# Substitutions in a minibinder against a Mesorhizobium host cell attachment protein

The target is a host cell attachment protein, or possibly one domain of it, from an unclassified Mesorhizobium. The binder is a helical protein of 71 residues.

Target sequence: MILNNATLVAVTDGERLRLFHTKGHEPHLDLVEIEDPVLEVAHTGSGGRHRSSTANPDESRLREDDFAGSVADYLNHQALEESYEHILVIADPRTLGEMRKHYRPSLNAKLAGEIGKDFVKHSLESIKDAVLMV

Starting binder sequence: MKEKILKLFKKMVKNLPKELEELKEISLEQIEEFIEEGAEDEETARAYATNAANSLKFESRQLERKKEKNQ

The site has two parts. A helical region of the target, bearing P93, G97, R100 and K101, faces binder helix 2 and Y48 of binder helix 3. Farther along, helix 3 passes target N108 and crosses a largely nonpolar surface that includes target L88 and the strand from G113 to I115.

All structures and outcomes here come from a prediction model and may not reflect real binding. Each trial alters the running best, initially the starting binder, and is compared with it.

## Trial 1: Q62→I

Relative to the running best, Q62→I is predicted to favor complex formation. In helix 3, glutamine only grazes target A130, whereas isoleucine rests against target I115. Replacing a polar amide with a branched hydrocarbon probably extends the nonpolar contact that binder F58 begins one turn away. The substitution is carried forward.

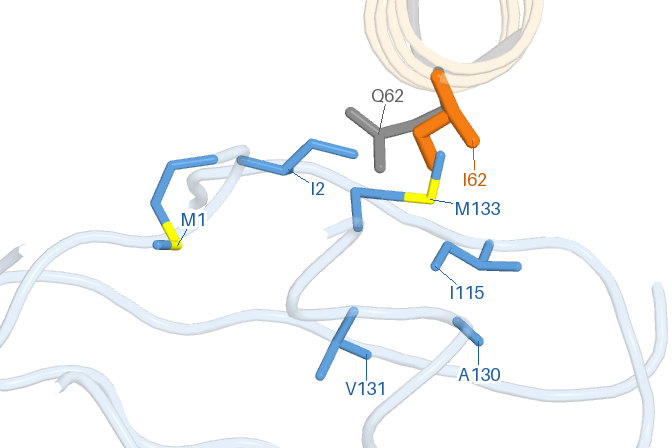
Q62→I near target I115 and A130, with the old side chain gray, the new one orange and target residues blue. Throughout, dashed lines are the polar contacts of just the one model drawn; the text counts only contacts that most of the models share.

## Trial 2: F58→W, I62→F, R65→A

With F58→W, I62→F and R65→A, predicted binding weakens. Binder F58 lies among target I2, L88, A112, G113 and I115. Tryptophan reaches target V134 but gives up I2, L88 and A112. Binder F62 leaves target I115 for K117, A130 and M133, and binder A65 also meets M133. The two larger rings may fit this surface poorly, though no substitution is tested alone. None is kept.

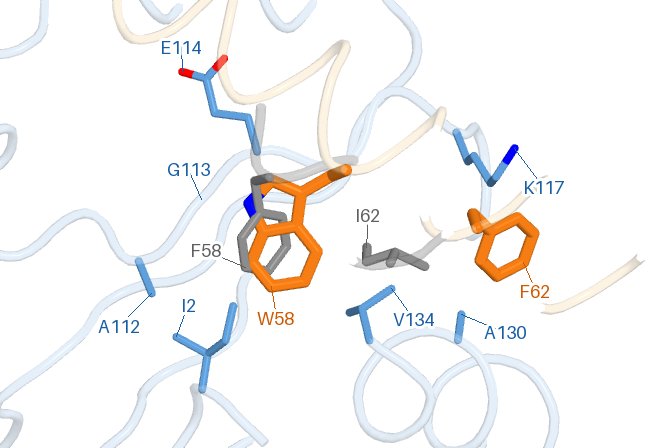
F58→W and I62→F with target I2, A112, G113, K117, A130 and V134.

## Trial 3: Q30→M

The next substitution is Q30→M. This binder is expected to bind more weakly than the running best. From helix 2, glutamine hydrogen-bonds to target R100 and the backbone of target P93. Methionine lies against target P93 and G97 but replaces neither bond, which suggests that the amide is worth more here than nonpolar contact. Q30 stays.

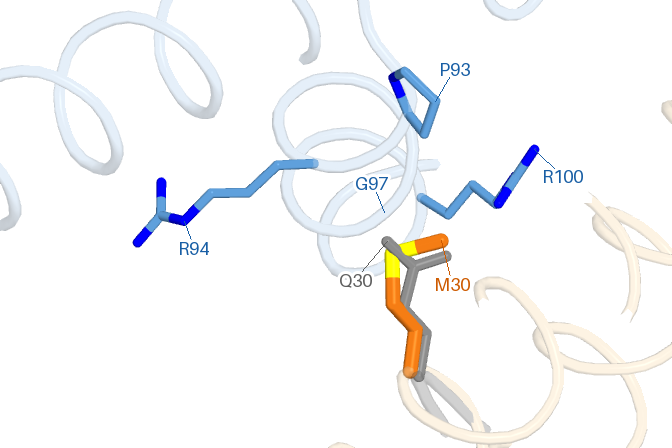
Q30→M beside target P93, G97 and R100.

## Trial 4: Y48→Q, N51→E, F58→E

The Y48→Q, N51→E, F58→E variant is predicted to be far less able to bind the target. The model cannot place it reliably, so only the old contacts offer clues. Binder Y48 hydrogen-bonds to the target G97 backbone and leans on R100 and K101, while binder N51 bonds to target N108. Glutamate at 58 would put a charge on a nonpolar patch. Any of these changes to helix 3 could be costly, and all are discarded.

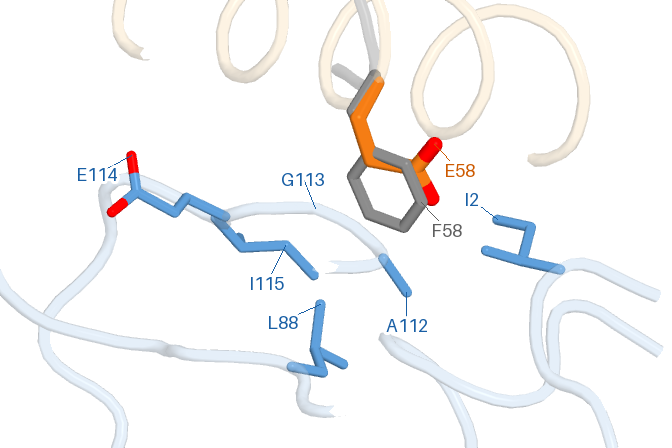
F58→E, overlaid on the earlier design's pose, with target I2, L88, A112 and I115.

## Trial 5: F34→A, F58→W, E59→D

For F34→A, F58→W and E59→D, the computed result is a large loss in binding. Alanine at 34 hardly reaches target K101, which the phenyl ring covered. Tryptophan at 58 again trades target I2 and A112 for V134. The shorter aspartate at 59 keeps the hydrogen bond to the target G116 backbone but leaves I115. Binder Q30 also loses its bond to target R100. Weakening both parts of the site together may explain the size of the loss. The running best stands.

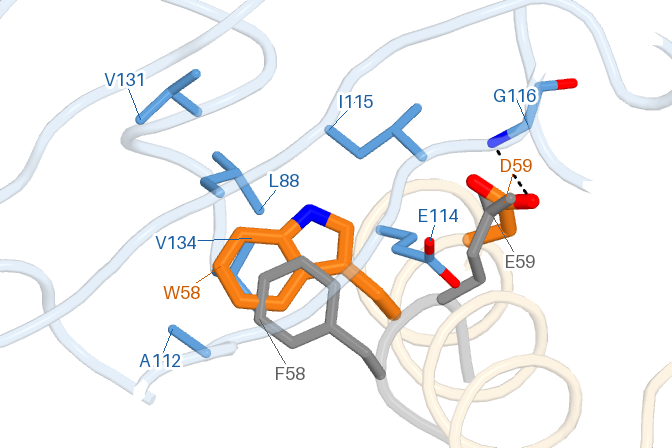
F58→W and E59→D with target L88, A112, I115, G116 and V134.

## Trial 6: F34→D, A47→H, N51→Q

Relative to the running best, F34→D, A47→H and N51→Q are predicted to strongly disfavor complex formation. No dependable binding arrangement emerges. Aspartate could in principle pair with target K101, but it lacks the ring that rested there. Binder positions 47 and 51 both lie near target N108, and enlarging them together may cause crowding. These causes cannot be separated, and the variant is dropped.

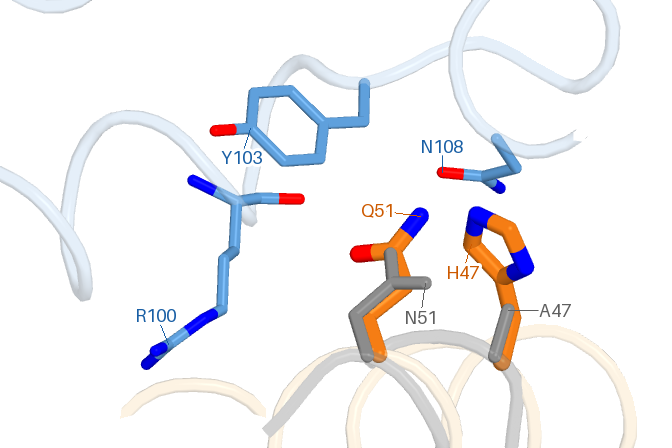
N51→Q and A47→H, overlaid on the earlier design's pose, near target R100, Y103 and N108.

## Trial 7: L23→V

With L23→V, predicted binding holds about steady. Leucine in helix 2 touches target P93, and the shorter valine makes no lasting contact. That interaction appears dispensable, perhaps because binder I26 and Q30 also engage the proline. Without a gain, L23 is retained.

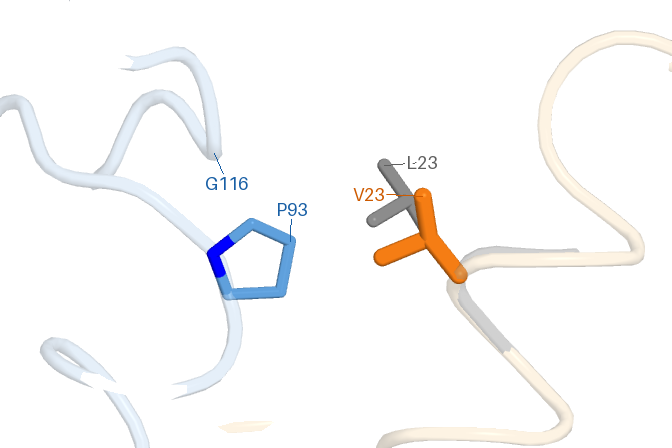
L23→V with target P93 and G116.

## Trial 8: S27→F, A45→L, N51→T

This trial combines S27→F, A45→L and N51→T. The binder is expected to bind more strongly than the running best. Serine at 27 has no stable partner, but phenylalanine lies against target R100. Threonine at 51 preserves the hydrogen bond to target N108 and adds contact with R100 and Y103. Binder A52 now meets R100 too, while position 45 remains out of contact.

Arginine's aliphatic stem and flat guanidinium group both pack well against other side chains, so enclosing target R100 is a plausible source of the gain. No substitution can be credited individually, and all three are carried forward.

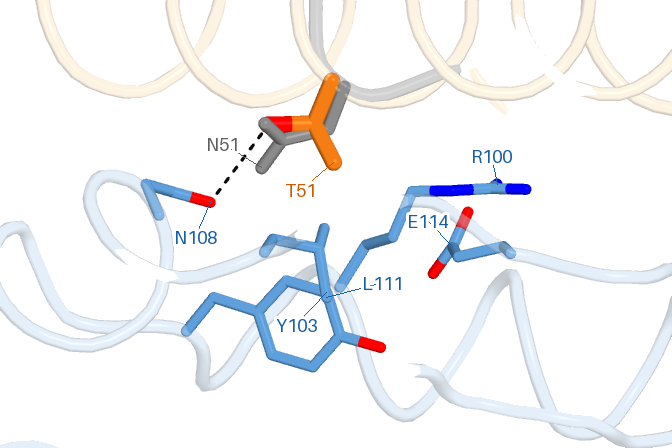
N51→T among target R100, Y103, N108 and L111.

## Trial 9: K7→E, I26→S, Q30→E

The K7→E, I26→S, Q30→E variant is modelled as much less able to bind the target. Position 7, in helix 1, makes no contact before or after. Serine at 26 loses the packing against target P93, and glutamate at 30 keeps neither of glutamine's hydrogen bonds. A charged carboxylate cannot donate a bond to a backbone carbonyl as an amide can. Helix 2 thus appears to lose its hold around the proline, and the substitutions are rejected.

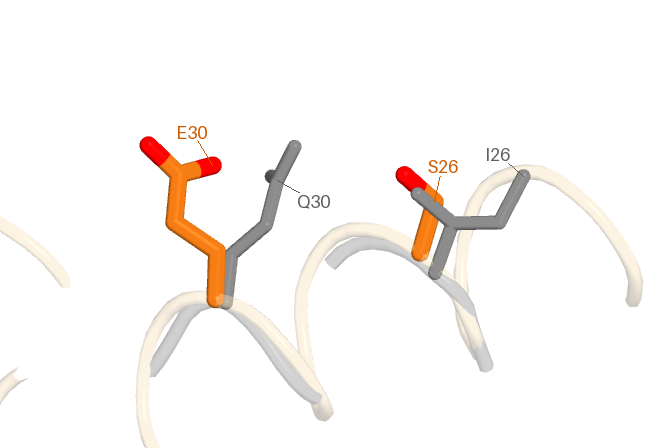
Q30→E and I26→S, with the old binder overlaid on the new pose and no target residue near enough to draw.

## Trial 10: K66→L

For K66→L, the computed result is near parity in binding with the running best. Late in helix 3, lysine and leucine both touch target M133. Lysine's methylene groups probably already supply what this contact needs. K66 remains.

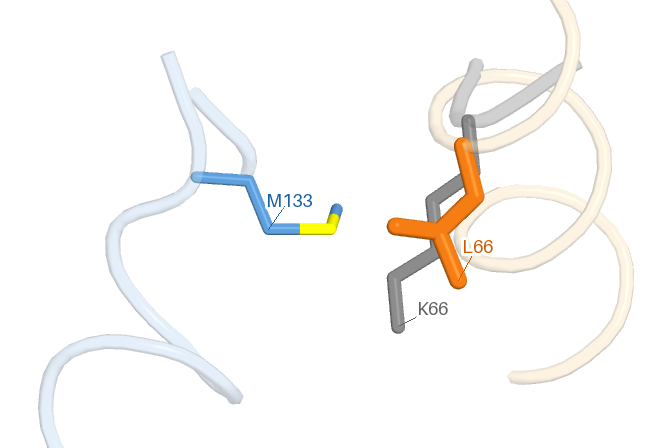
K66→L next to target M133.

## Trial 11: N15→D, K66→L, K69→R

Relative to the running best, N15→D, K66→L and K69→R are predicted to leave complex formation essentially unaffected. Binder loop position 15 stays clear of the target, and leucine at 66 now touches target V134 in place of M133. Where binder K69 only brushed the target, arginine rests on M133 and hydrogen-bonds to its backbone. Contacts between the ends of the two chains may be too mobile to add much. Nothing is adopted.

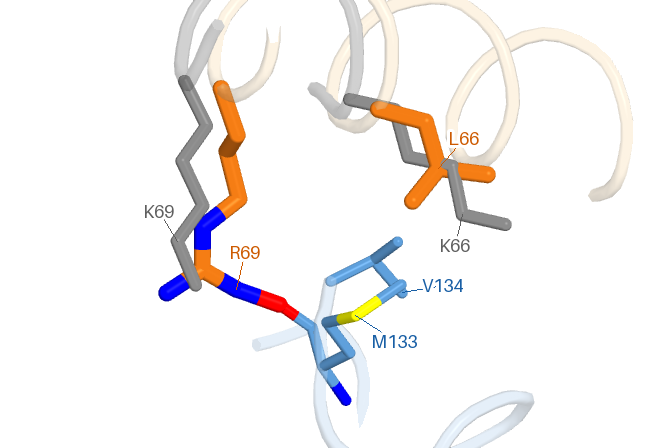
K69→R and K66→L beside target M133 and V134.

## Trial 12: E32→K

With E32→K, modelled binding is about the same. Neither side chain at this helix 2 position engages the target, which probably explains why reversing the charge is tolerated. E32 is kept.

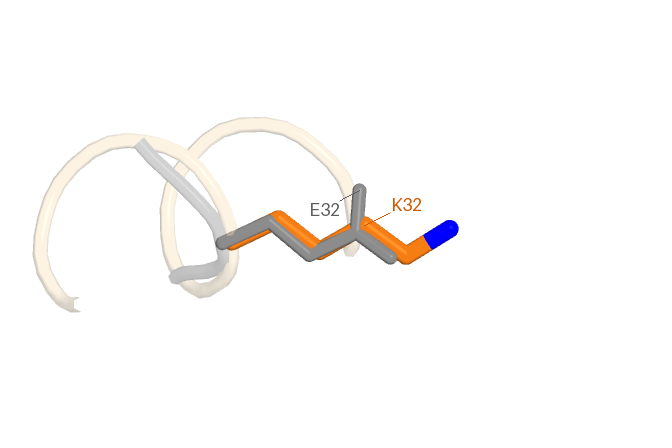
E32→K, with no target residue close enough to be shown.

## Trial 13: N15→D, T51→S, E59→Y

Here the substitutions are N15→D, T51→S and E59→Y. This binder is expected to bind more weakly than the running best. Position 15 again has no target partner. Serine at 51 lacks threonine's methyl group and only skims target R100, Y103 and N108, losing the hydrogen bond. Tyrosine at 59 still touches target I115 but no longer bonds to the G116 backbone. Either helix 3 change could account for the loss, and the running best is unchanged.

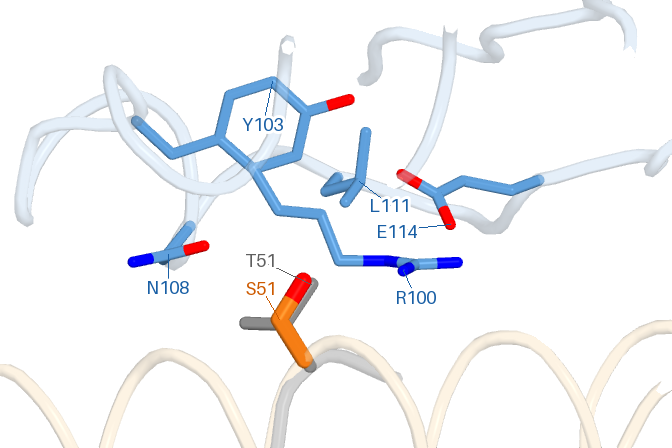
T51→S among target R100, Y103, N108 and L111.

## Trial 14: E33→Q, E37→P, E59→Q

The E33→Q, E37→P, E59→Q variant is predicted to be about as able to bind as the running best. Position 33 contacts nothing on the target in either form. Proline at 37 removes the salt bridge to target K101. Glutamine at 59 preserves the contacts with target I115 and G116, and adds packing and a backbone hydrogen bond at E114. Either the salt bridge contributes little or the new contacts offset its loss. The variant is not carried forward.

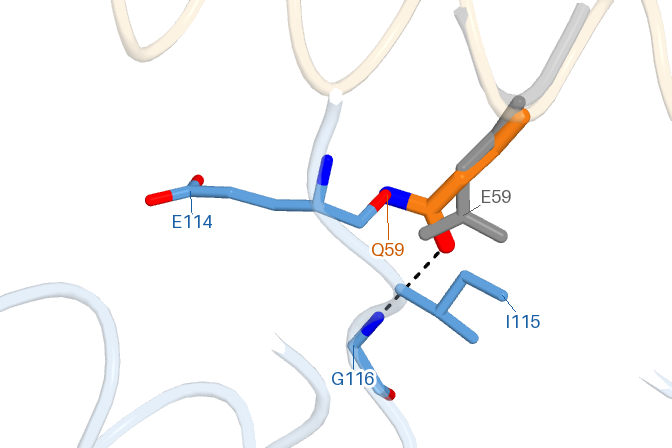
E59→Q along target E114, I115 and G116.

## Trial 15: Q30→N, E37→Y, A52→K

For Q30→N, E37→Y and A52→K, the computed result is a large loss in binding. The binder's position on the target becomes uncertain. Asparagine at 30 may be too short to bridge target P93 and R100, and lysine at 52 would bring bulk and positive charge against that same arginine. Tyrosine cannot form a salt bridge to target K101, although trial 14 tolerates that loss. All three are discarded.

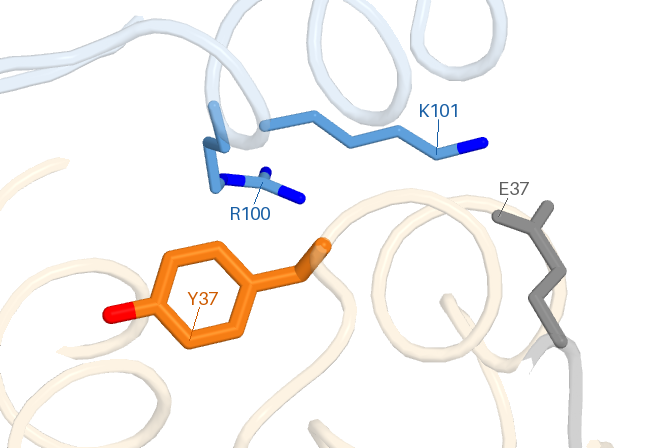
E37→Y, overlaid on the earlier design's pose, near target R100 and K101.

## Trial 16: L23→Q, F27→K, K69→A

Relative to the running best, L23→Q, F27→K and K69→A are predicted to strongly disfavor complex formation. The model settles on no trustworthy complex. Binder L23's contact with target P93 seems dispensable in trial 7, and binder K69 scarcely reaches the target. Suspicion therefore falls on position 27, where a positive charge replaces the ring against target R100, though this is not tested alone. The running best stands.

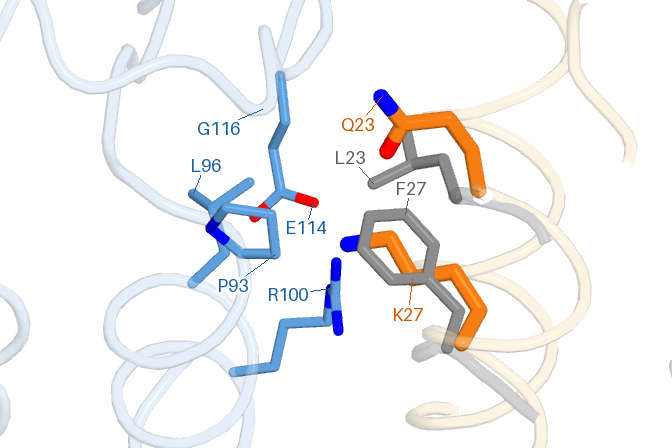
F27→K and L23→Q, overlaid on the earlier design's pose, with target P93, L96 and R100.

## Trial 17: F27→L, S55→T, I62→K

With F27→L, S55→T and I62→K, predicted binding weakens sharply, and no reliable placement is found. Leucine at 27 lacks the flat face offered to target R100. Threonine at 55 adds a methyl group where serine sits against target E114 and hydrogen-bonds to it. Lysine at 62 brings charge where isoleucine now meets target I2 and I115. Each is a possible cause, and none is retained.

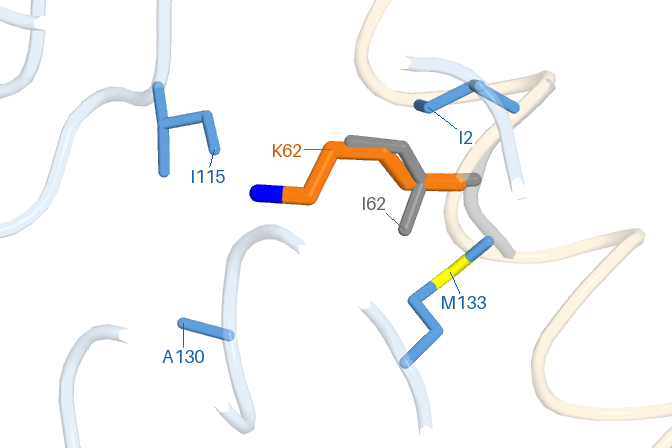
I62→K, overlaid on the earlier design's pose, with target I2, I115, A130 and M133.

## Trial 18: S60→A

The substitution here is S60→A. This binder is expected to bind about as strongly as the running best. Alanine generally suits a helix better than serine, but neither touches the target from this position in helix 3, and no benefit appears. S60 stays.

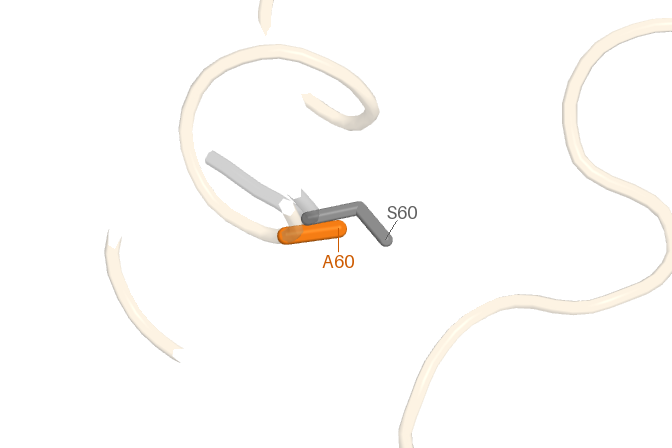
S60→A, with no target residue within drawing range.

## What the target wants from a binder

The best design overall comes from trial 8 and carries S27→F, A45→L, N51→T and Q62→I. It is predicted to bind better than the starting binder, with a confidently modelled interface.

Final binder sequence: MKEKILKLFKKMVKNLPKELEELKEIFLEQIEEFIEEGAEDEETLRAYATTAANSLKFESRILERKKEKNQ

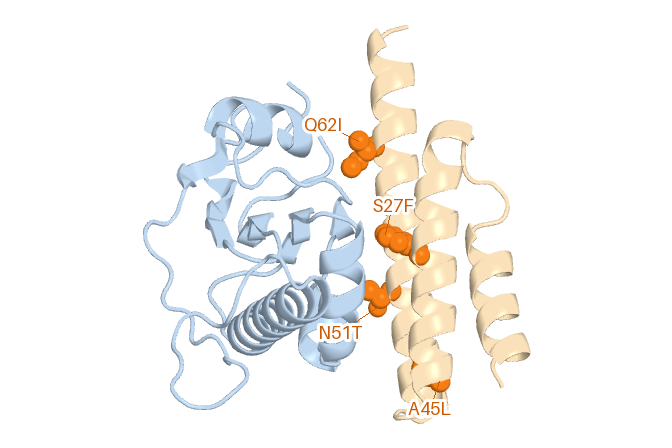
The whole final complex, with the target pale blue, the binder pale orange and side chains that differ from the start as orange spheres.

On the target's strand surface, the predictions favor nonpolar side chains of matching size: binder F58 over target I2, L88 and I115, with binder I62 beside it. Binder S55 hydrogen-bonds to target E114, and either glutamate or glutamine at 59 can touch target I115 while bonding to the G116 backbone.

In the helical region, they favor enclosing target R100 with binder F27, Y48, T51 and a small A52, with T51 also bonding to target N108. Binder Q30 supplies an amide that bridges target R100 and the P93 backbone, binder I26 covers that proline, and binder F34 rests on target K101.

The predictions argue against replacing Q30. Variants with tryptophan at 58, charge at 58 or 62, or lysine facing target R100 also fare worse, although each includes other substitutions. The changes tried at binder positions 32, 60 and 66, and shortening L23 to valine, make little predicted difference.